The target is a DUF2987 domain-containing protein from Pseudoalteromonas xiamenensis.

Target sequence: MKSSIIGLSLMVLAPIANASEFVVSYDGFYDRLKVMDKGQYEYAQINFYLVDSVTLKPCEIRSGKLITENNSLPLSYTENAQLLLPLDKQLDADKAVIVVEPQNPAHECQLKMQMEAPSIKLKQLNTAVVKQVNDEFDDLLTNLSGFFIGKLLSFLLPSQKGIQIEFEDEVDIPGALCESKTCKISMENNFDLNALKNAEVEIKNIVPWIAN

Starting binder: MFEKAFEEGLEFLRSKGIDVDFAKKNLPKVVKSEEDREEFLKDLKMLSSEPLSKEIENSLAFIKAFLVGQRQ

Predicted complex (target, then binder):
């Protein structure tokens, strides 16, 4: 009796739509996108993803919008749930809201902010590029840290130790700590990229190595 | 650094979704003296005061999102 009627009403009502939507203010993203735009980063990027709260796998996105009082604009995104946010002063001024509908329940999803250098291919990789990526990550982390200051910020956002190169398959780099498909490279150590000269494996991504 | 005020501040950060267990590993780098400890606890108490500004709310949300990216 009550479960049948209540269940149908709940399926039609806004609570189901709200429960299926991930909603966040645009203005926090605007501030971070400005840091990226003002910086002269050849390789380093800050990218935003919607991921499962437990597994950290992508929360596949069905639809996305940027909503203001007077407008609704489509939000672009990727198959791996990257949010492709525009840098737009008017959206910030209009207090836009990002609304994403994932395939899975929205409460199972969370925002991930990833500092990464995804454009580097193996044939471009050399010691100078590795050091430049590390320096760009350090600078970008410092610039993002400017939103908080003091000991609390240093507590929340630890220092970078080096970089991690993620490969499509297992490799070895003398002087690096390689486990499975990832090699961690400390700027304090010598490392030898010549082992990769004839490798037939490609770089998947480069991310900072943050250690506590 | 397991004083009551410190633990209450950590619980506040945890309530905002911050991975405090990860962040706690930075404590030796941040607090090297009694003066550092007092400054840190003061900042932690001020952050947990209500109401929070929108700027602080945004900053906490993006710190949370950044820390998620470090756990892969």
């Amino acid at each position: 009796m009550k479960s049948s009627i209540i269940g149908l009403s709940l399926m039609v009502l806004a609570p189901i739509a709200n429960a299926s939507e991930f909603v966040v203010s645009y203005d926090g993203f605007y501030d971070r996108l400005k840091v990226m735009d003002k910086g002269q980063y050849e390789y380093a990027q800050i990218n935003f993803y919607l991921v499962d709260s437990v597994t950290l796998k992508p929360c596949e996105i069905r639809s996305g919008k940027l909503i203001t009082e007077n407008n609704s604009l489509p939000l672009s995104y990727t198959e791996n749930a990257q949010l492709l946010l525009p840098l737009d002063k008017q959206l910030d001024a209009d207090k836009a809201v990002i609304v994403v509908e994932p395939q899975n329940p929205a409460h199972e999803c969370q925002l991930k902010m990833q500092m990464e250098a995804p454009s580097i291919k193996l044939k471009q990789l050399n010691t100078a590029v590795v050091k430049q990526v590390n320096d760009e990550f350090d600078d970008l982390l410092t610039n993002l840290s400017g939103f908080f200051i003091g000991k609390l910020l240093s507590f929340l956002l630890p220092s970078q130790k080096g970089i991690q190169i993620e490969f499509e398959d297992e490799v070895d780099i003398p002087g690096a700590l390689c486990e499975s498909k990832t090699c961690k490279i400390s700027m304090e150590n010598n490392f030898d990229l010549n082992a990769l000269k004839n490798a037939e494996v490609e770089i998947k991504n480069i991310v900072p190595w943050i250690a506590n | 650094m397991f004083e009551k005020a410190f633990e209450e501040g950590l619980e506040f950060l945890r309530s905002k979704g911050i991975d405090v267990d990860f962040a706690k590993k930075n404590l030796p780098k941040v607090v090297k003296s009694e003066e550092d400890r007092e400054e840190f606890l003061k900042d932690l108490k001020m952050l947990s005061s209500e109401p929070l500004s929108k700027e602080i709310e945004n900053s906490l949300a993006f710190i949370k999102a950044f820390l998620v990216g470090q756990r892969q």

All structures and binding outcomes here come from computation, and none has been measured.

## Design 1: F22N/A61F/F66L

In the starting binder, loop residue F22 lies against target N212 and makes a backbone hydrogen bond to it. On helix 4, A61 has no steady partner, while F66 meets target M113, L141 and L157.

The modelled interaction gets stronger, and this becomes the running best. F61 reaches target V24, F29 and L111, whereas N22 and L66 only graze the target. The added hydrophobic packing at 61 is the likeliest gain, though the three changes are not separated.

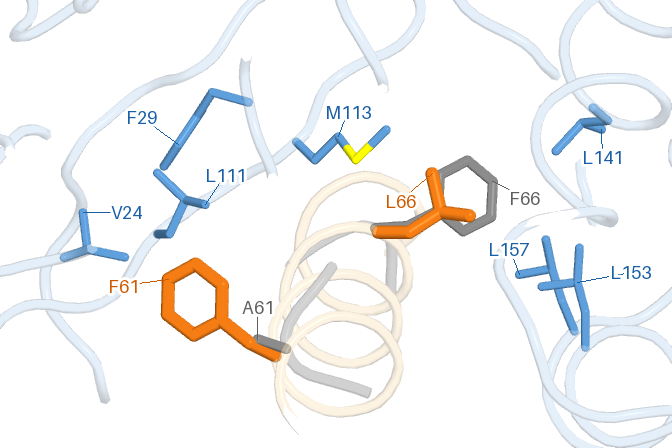
F66L and A61F, with old side chains in gray, new ones in orange, and target residues including V24, F29, L111 and M113 in blue. Throughout, dashed lines are the polar contacts of just the one model drawn; the discussion ignores those that don't recur across predictions.

## Design 2: F61Y/F62L

Both changes affect helix 4 rings: the new F61, and F62, which nestles among target G28, F29, R32, F48, L111 and M113.

The prediction is about level, so neither is kept. Y61 loses target F29, and L62 gives up F48, L111 and M113 but finds F148. New hydrogen bonds from binder N26 and V30 may offset the lost packing.

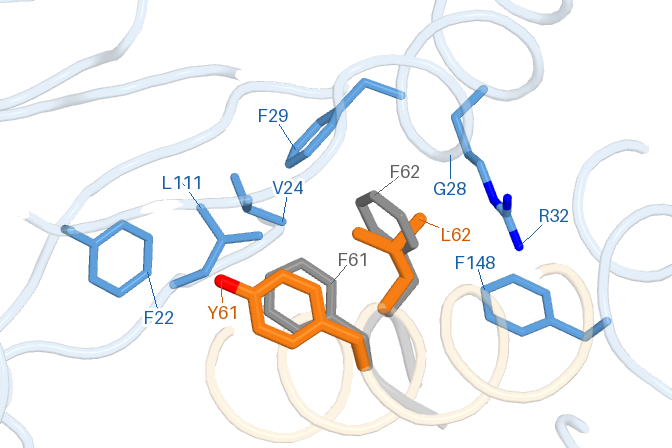
F62L and F61Y beside target V24, F29, R32, L111 and F148.

## Design 3: F6W

On helix 1 of the binder, F6 only brushes target F155.

Tryptophan leaves predicted binding essentially unchanged, and F6 stays. The larger ring does settle against F155, but binder D36 loses its packing with target K151. A fuller contact here apparently adds little overall.

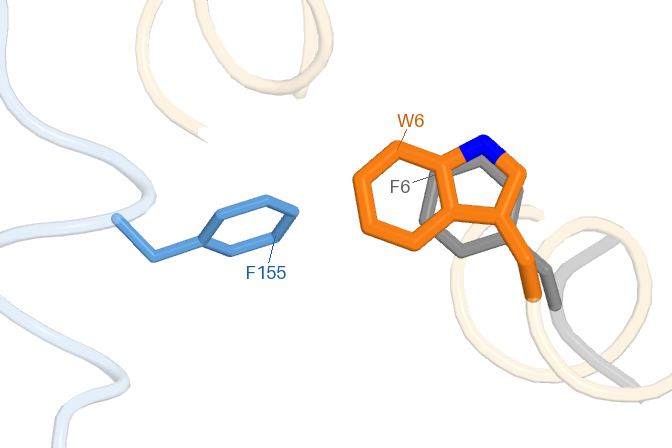
F6W next to target F155.

## Design 4: F40Y/I63Y

In the running best, F40 on helix 3 touches target K151 and F155, and I63 on helix 4 sits among target F148, L152, L153 and L156.

This pair comes out behind in the prediction and is dropped. Y40 trades K151 for L152. Y63 hydrogen-bonds to the backbone of L153 and L156 but leaves F148 and L152. Those bonds may not repay the cost of fitting a bulky, polar-tipped ring into a hydrophobic patch, although Y40 could share the blame.

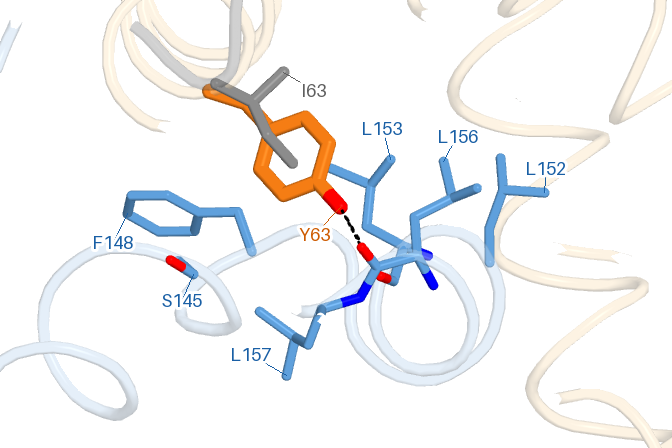
I63Y among target F148, L152, L153 and L156.

## Design 5: F6E

Binder F6, at the edge of target F155, now becomes a negatively charged glutamate.

The modelled interaction holds steady, and the running best stands. E6 has no lasting target contact. Since both tryptophan and glutamate are tolerated, position 6 seems to contribute little in this background.

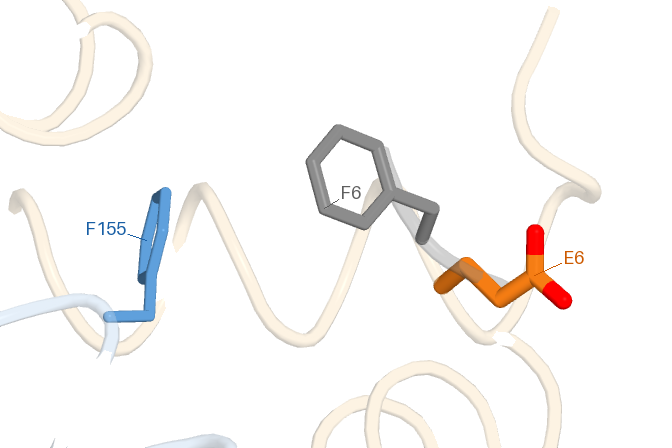
F6E near target F155.

## Design 6: L13Q/D19N/L67A

Binder L13 on helix 1 rests on target L152, loop residue D19 skims L156, and L67 on helix 4 covers L156 and L157.

The result is a far poorer predicted binder and is discarded. Neither Q13 nor A67 holds a contact, while N19 remains marginal. Removing two leucines from the target's hydrophobic surface probably explains the loss, though their shares are unknown.

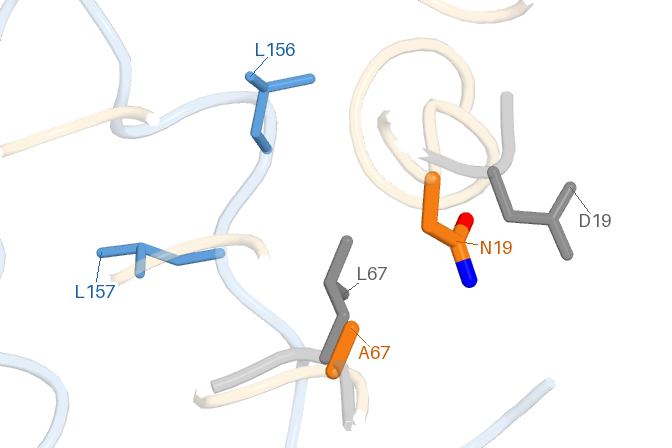
L67A and D19N with target L156 and L157.

## Design 7: D43E

D43, on binder helix 3, touches target I149 and hydrogen-bonds to the backbone of K151. Glutamate carries the same charge one methylene farther out.

In the prediction it is roughly a tie, so D43 remains. E43 lies along target G150 and K151 and bonds to the backbone of K151 and L152. Binder D36 and F40 both stop packing against K151, which may cancel the gain.

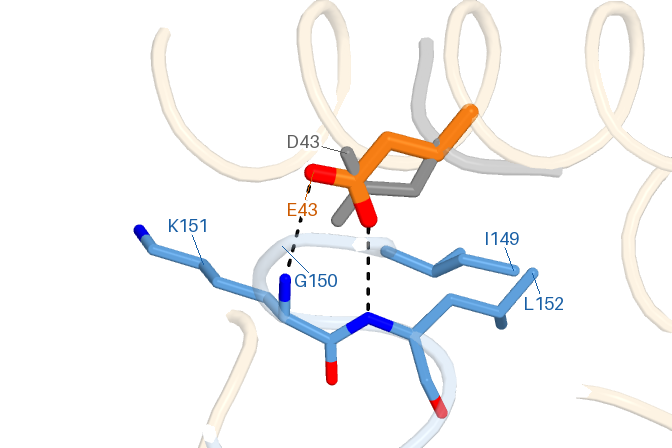
D43E alongside target I149, G150, K151 and L152.

## Design 8: A23N/S59V/G69R

A23 on binder helix 2 faces target F155 and L156. On helix 4, S59 touches target F148 and hydrogen-bonds to the F147 backbone, while G69 makes a backbone hydrogen bond to target Q114.

The combination is computed to be strongly unfavorable and is not kept. Both hydrogen bonds disappear, with V59 now against target I149 and L153, and R69 against K112. N23 keeps its neighbors but presents them with a polar amide. Lost bonds and mismatched polarity could both contribute.

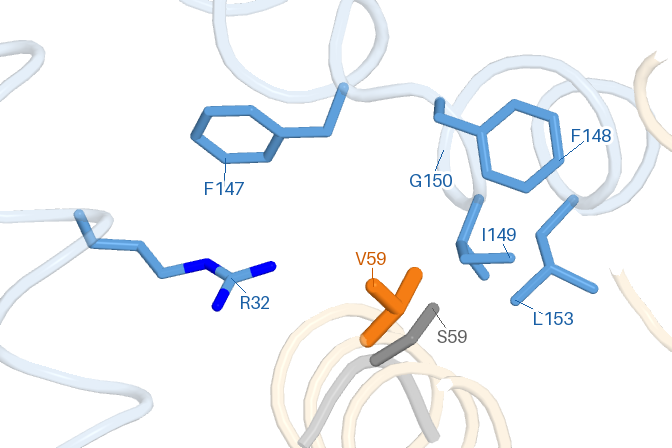
S59V near target F147, F148, I149 and L153.

## Design 9: G9L/K16R

Neither G9 nor K16, both on binder helix 1, has a steady contact with the target.

This design comes out ahead in the prediction, and both changes enter the running best. L9 spans target L152 and F155, while R16 still has no partner. Nearby, binder V20 takes over from I18 and A23 against target L156. Leucine plausibly adds hydrophobic coverage and steadies the helix better than glycine, but an effect of R16 cannot be excluded.

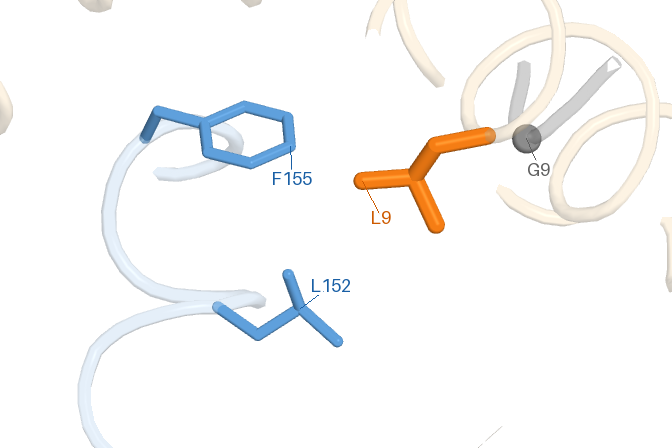
G9L with target L152 and F155.

## Design 10: E50D

E50 lies in the binder loop between helices 3 and 4, without a regular target partner. Aspartate shortens it and keeps the charge.

The modelled interaction gets weaker, so E50 stays. D50 is equally unengaged, and its own contacts offer no explanation. Elsewhere, the salt bridge from binder D36 to target K151 disappears amid several packing shifts, so the effect may be indirect.

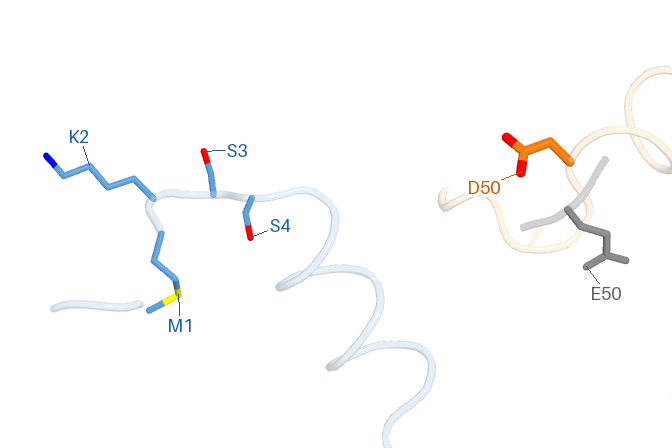
E50D shown with target M1, K2, S3 and S4.

## Design 11: L44E/F62Y/L67H

Binder L44 on helix 3 contacts target L152, F62 occupies the site around target F29 and F48, and L67 lies on target L156 and L157.

Together these changes fall far behind in the prediction, and none is retained. E44 loses its contact. H67 exchanges packing on the two leucines for a bond to the L156 backbone and contact with target P158. Y62 keeps all its neighbors and adds a bond to the F29 backbone. New hydrogen bonds again seem a poor substitute for hydrophobic packing.

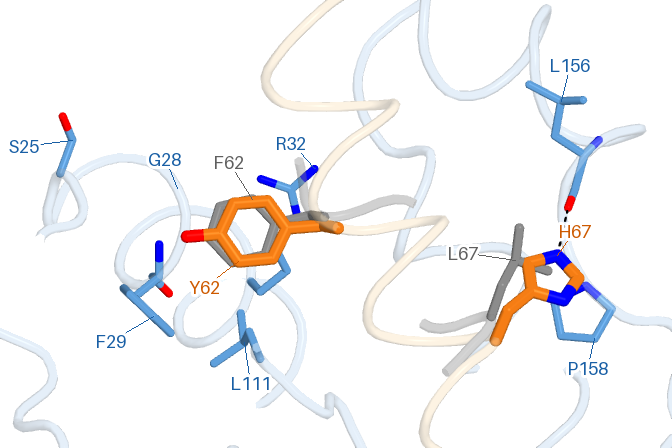
F62Y and L67H with target F29, R32, L111, L156 and P158.

## Design 12: V68I

V68, late in binder helix 4, leans on target Q110 and K112.

Predicted binding hardly moves, and valine is retained. I68 meets the same two residues, suggesting that its extra carbon finds little more to cover along these polar side chains.

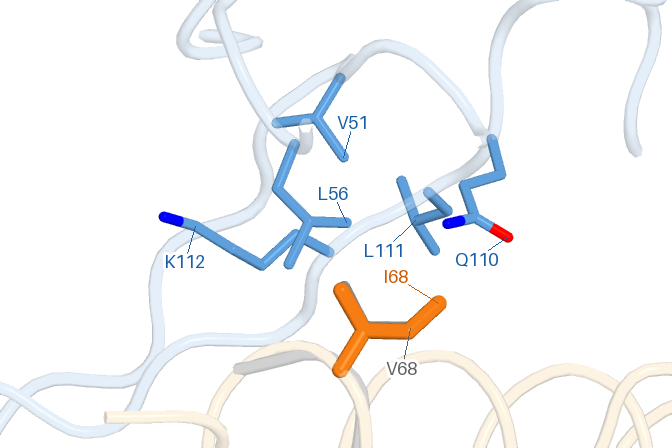
V68I beside target Q110, L111 and K112.

## Design 13: N22D/E39W

By now binder N22 rests against target P158, while E39 on helix 3 makes only glancing contact with target K151.

The pair gives a poorer predicted binder and is set aside. D22 leaves P158 and just grazes target N212. W39 spreads over target K151, L152 and F155, but binder F40 loses F155 and binder N26 loses its bond to the target L157 backbone. The tryptophan may displace existing packing, or the new charge may disturb the loop.

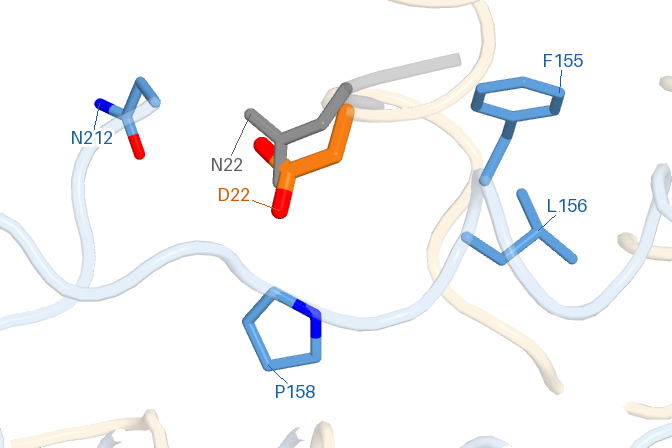
N22D near target F155, L156, P158 and N212.

## Design 14: D43N

In the running best, binder D43 now sits against target L152 with no hydrogen bond to the target. Asparagine is similar in size but neutral.

The change is computed to be favorable and is carried forward. N43 keeps L152, touches target G150 and hydrogen-bonds to its backbone. Glutamate also made backbone bonds, in an earlier background, without a predicted gain. The advantage may therefore lie in shedding charge beside a hydrophobic surface, or in the amide's ability to donate a hydrogen bond.

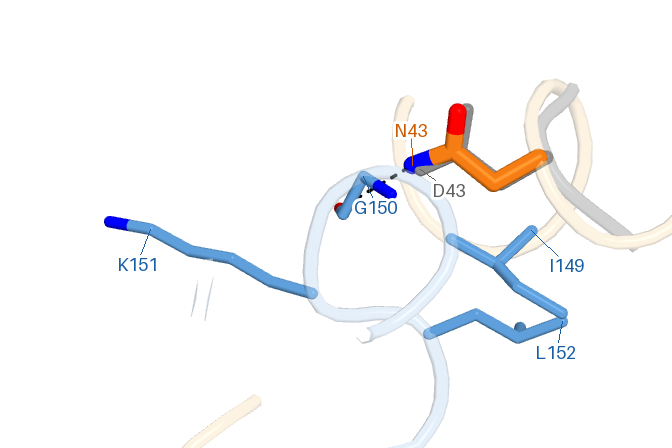
D43N alongside target I149, G150, K151 and L152.

## Design 15: F6W/L44E/F62L

Binder F6 now lies on target F155, L44 on target L152, and F62 in its site around target F29.

The modelled interaction gets much weaker, and the design is rejected. The binder cannot be placed reliably, so there are no contacts to interpret. F6W and F62L each appeared in neutral designs, whereas both designs containing L44E fare very badly. That casts suspicion on a charge beside L152, although L44E is never tested alone.

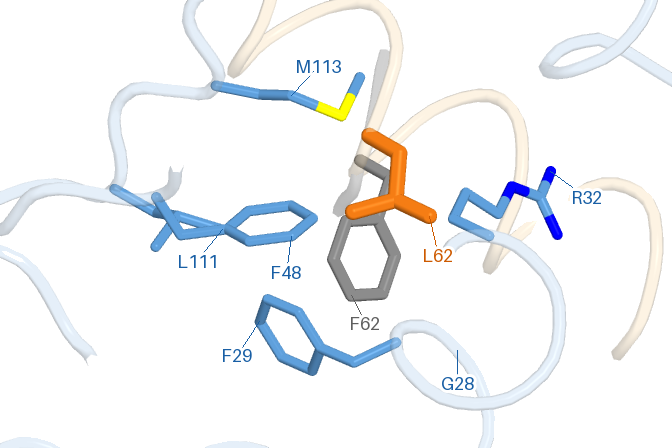
F62L with target G28, F29, R32, F48, L111 and M113.

## Design 16: L27M

L27, on binder helix 2, is one of the side chains surrounding target F155.

Methionine comes out about even in the prediction and is not adopted. M27 preserves the contact, though binder K25 loses its bond to the target N212 backbone. Either hydrophobic side chain appears to serve.

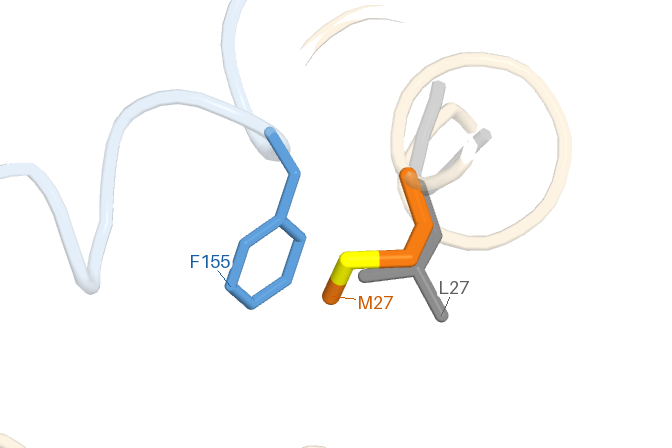
L27M against target F155.

## What the predictions favor

The overall best is design 14, which carries G9L/K16R/F22N/D43N/A61F/F66L. It is a far better predicted binder than the start, with a confidently modelled interface.

Final binder: MFEKAFEELLEFLRSRGIDVDNAKKNLPKVVKSEEDREEFLKNLKMLSSEPLSKEIENSLFFIKALLVGQRQ

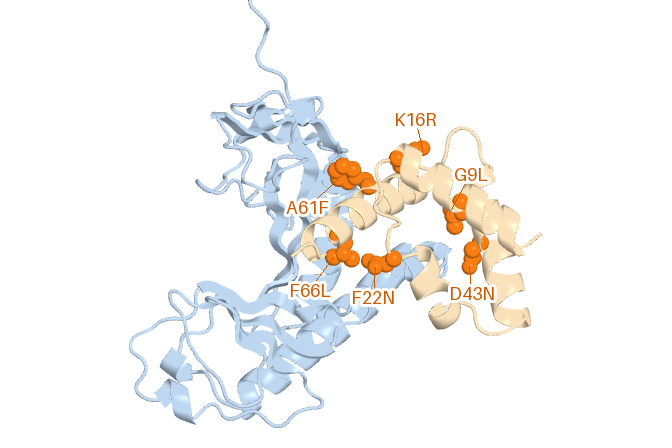
The final complex, with the target in pale blue, the binder in pale orange and side chains that differ from the start as orange spheres.

The predictions favor broad hydrophobic coverage of target L152, F155, L156 and L157. Binder L9, L10, L13, A23, L27, V30 and F40 gather around F155, L44 and L47 cover L152, and I63 and L67 meet L156 and L157. Aliphatic side chains do most of this work. On the patch around target V24, F29, L111 and M113, the best design uses phenylalanines at 61 and 62 and a small alanine at 65, though Y61 with L62 is tolerated.

Polar contacts complete the interface. A neutral amide is preferred at binder 43, beside the target G150 backbone. Binder N26, S59 and A65 also bond to target backbone, G69 bonds to target Q114, and K54 and N58 engage target D27. Binder positions 6, 27 and 68 accept the single changes tried without predicted benefit.

The predictions disfavor designs that replace the binder's leucines at 13, 44 and 67 with small, polar or charged residues, put tyrosines at 40 and 63, or give up the hydrogen bonds at 59 and 69. These warnings rest on combined changes, but together they suggest keeping the hydrophobic packing intact and adding hydrogen bonds only where that packing survives.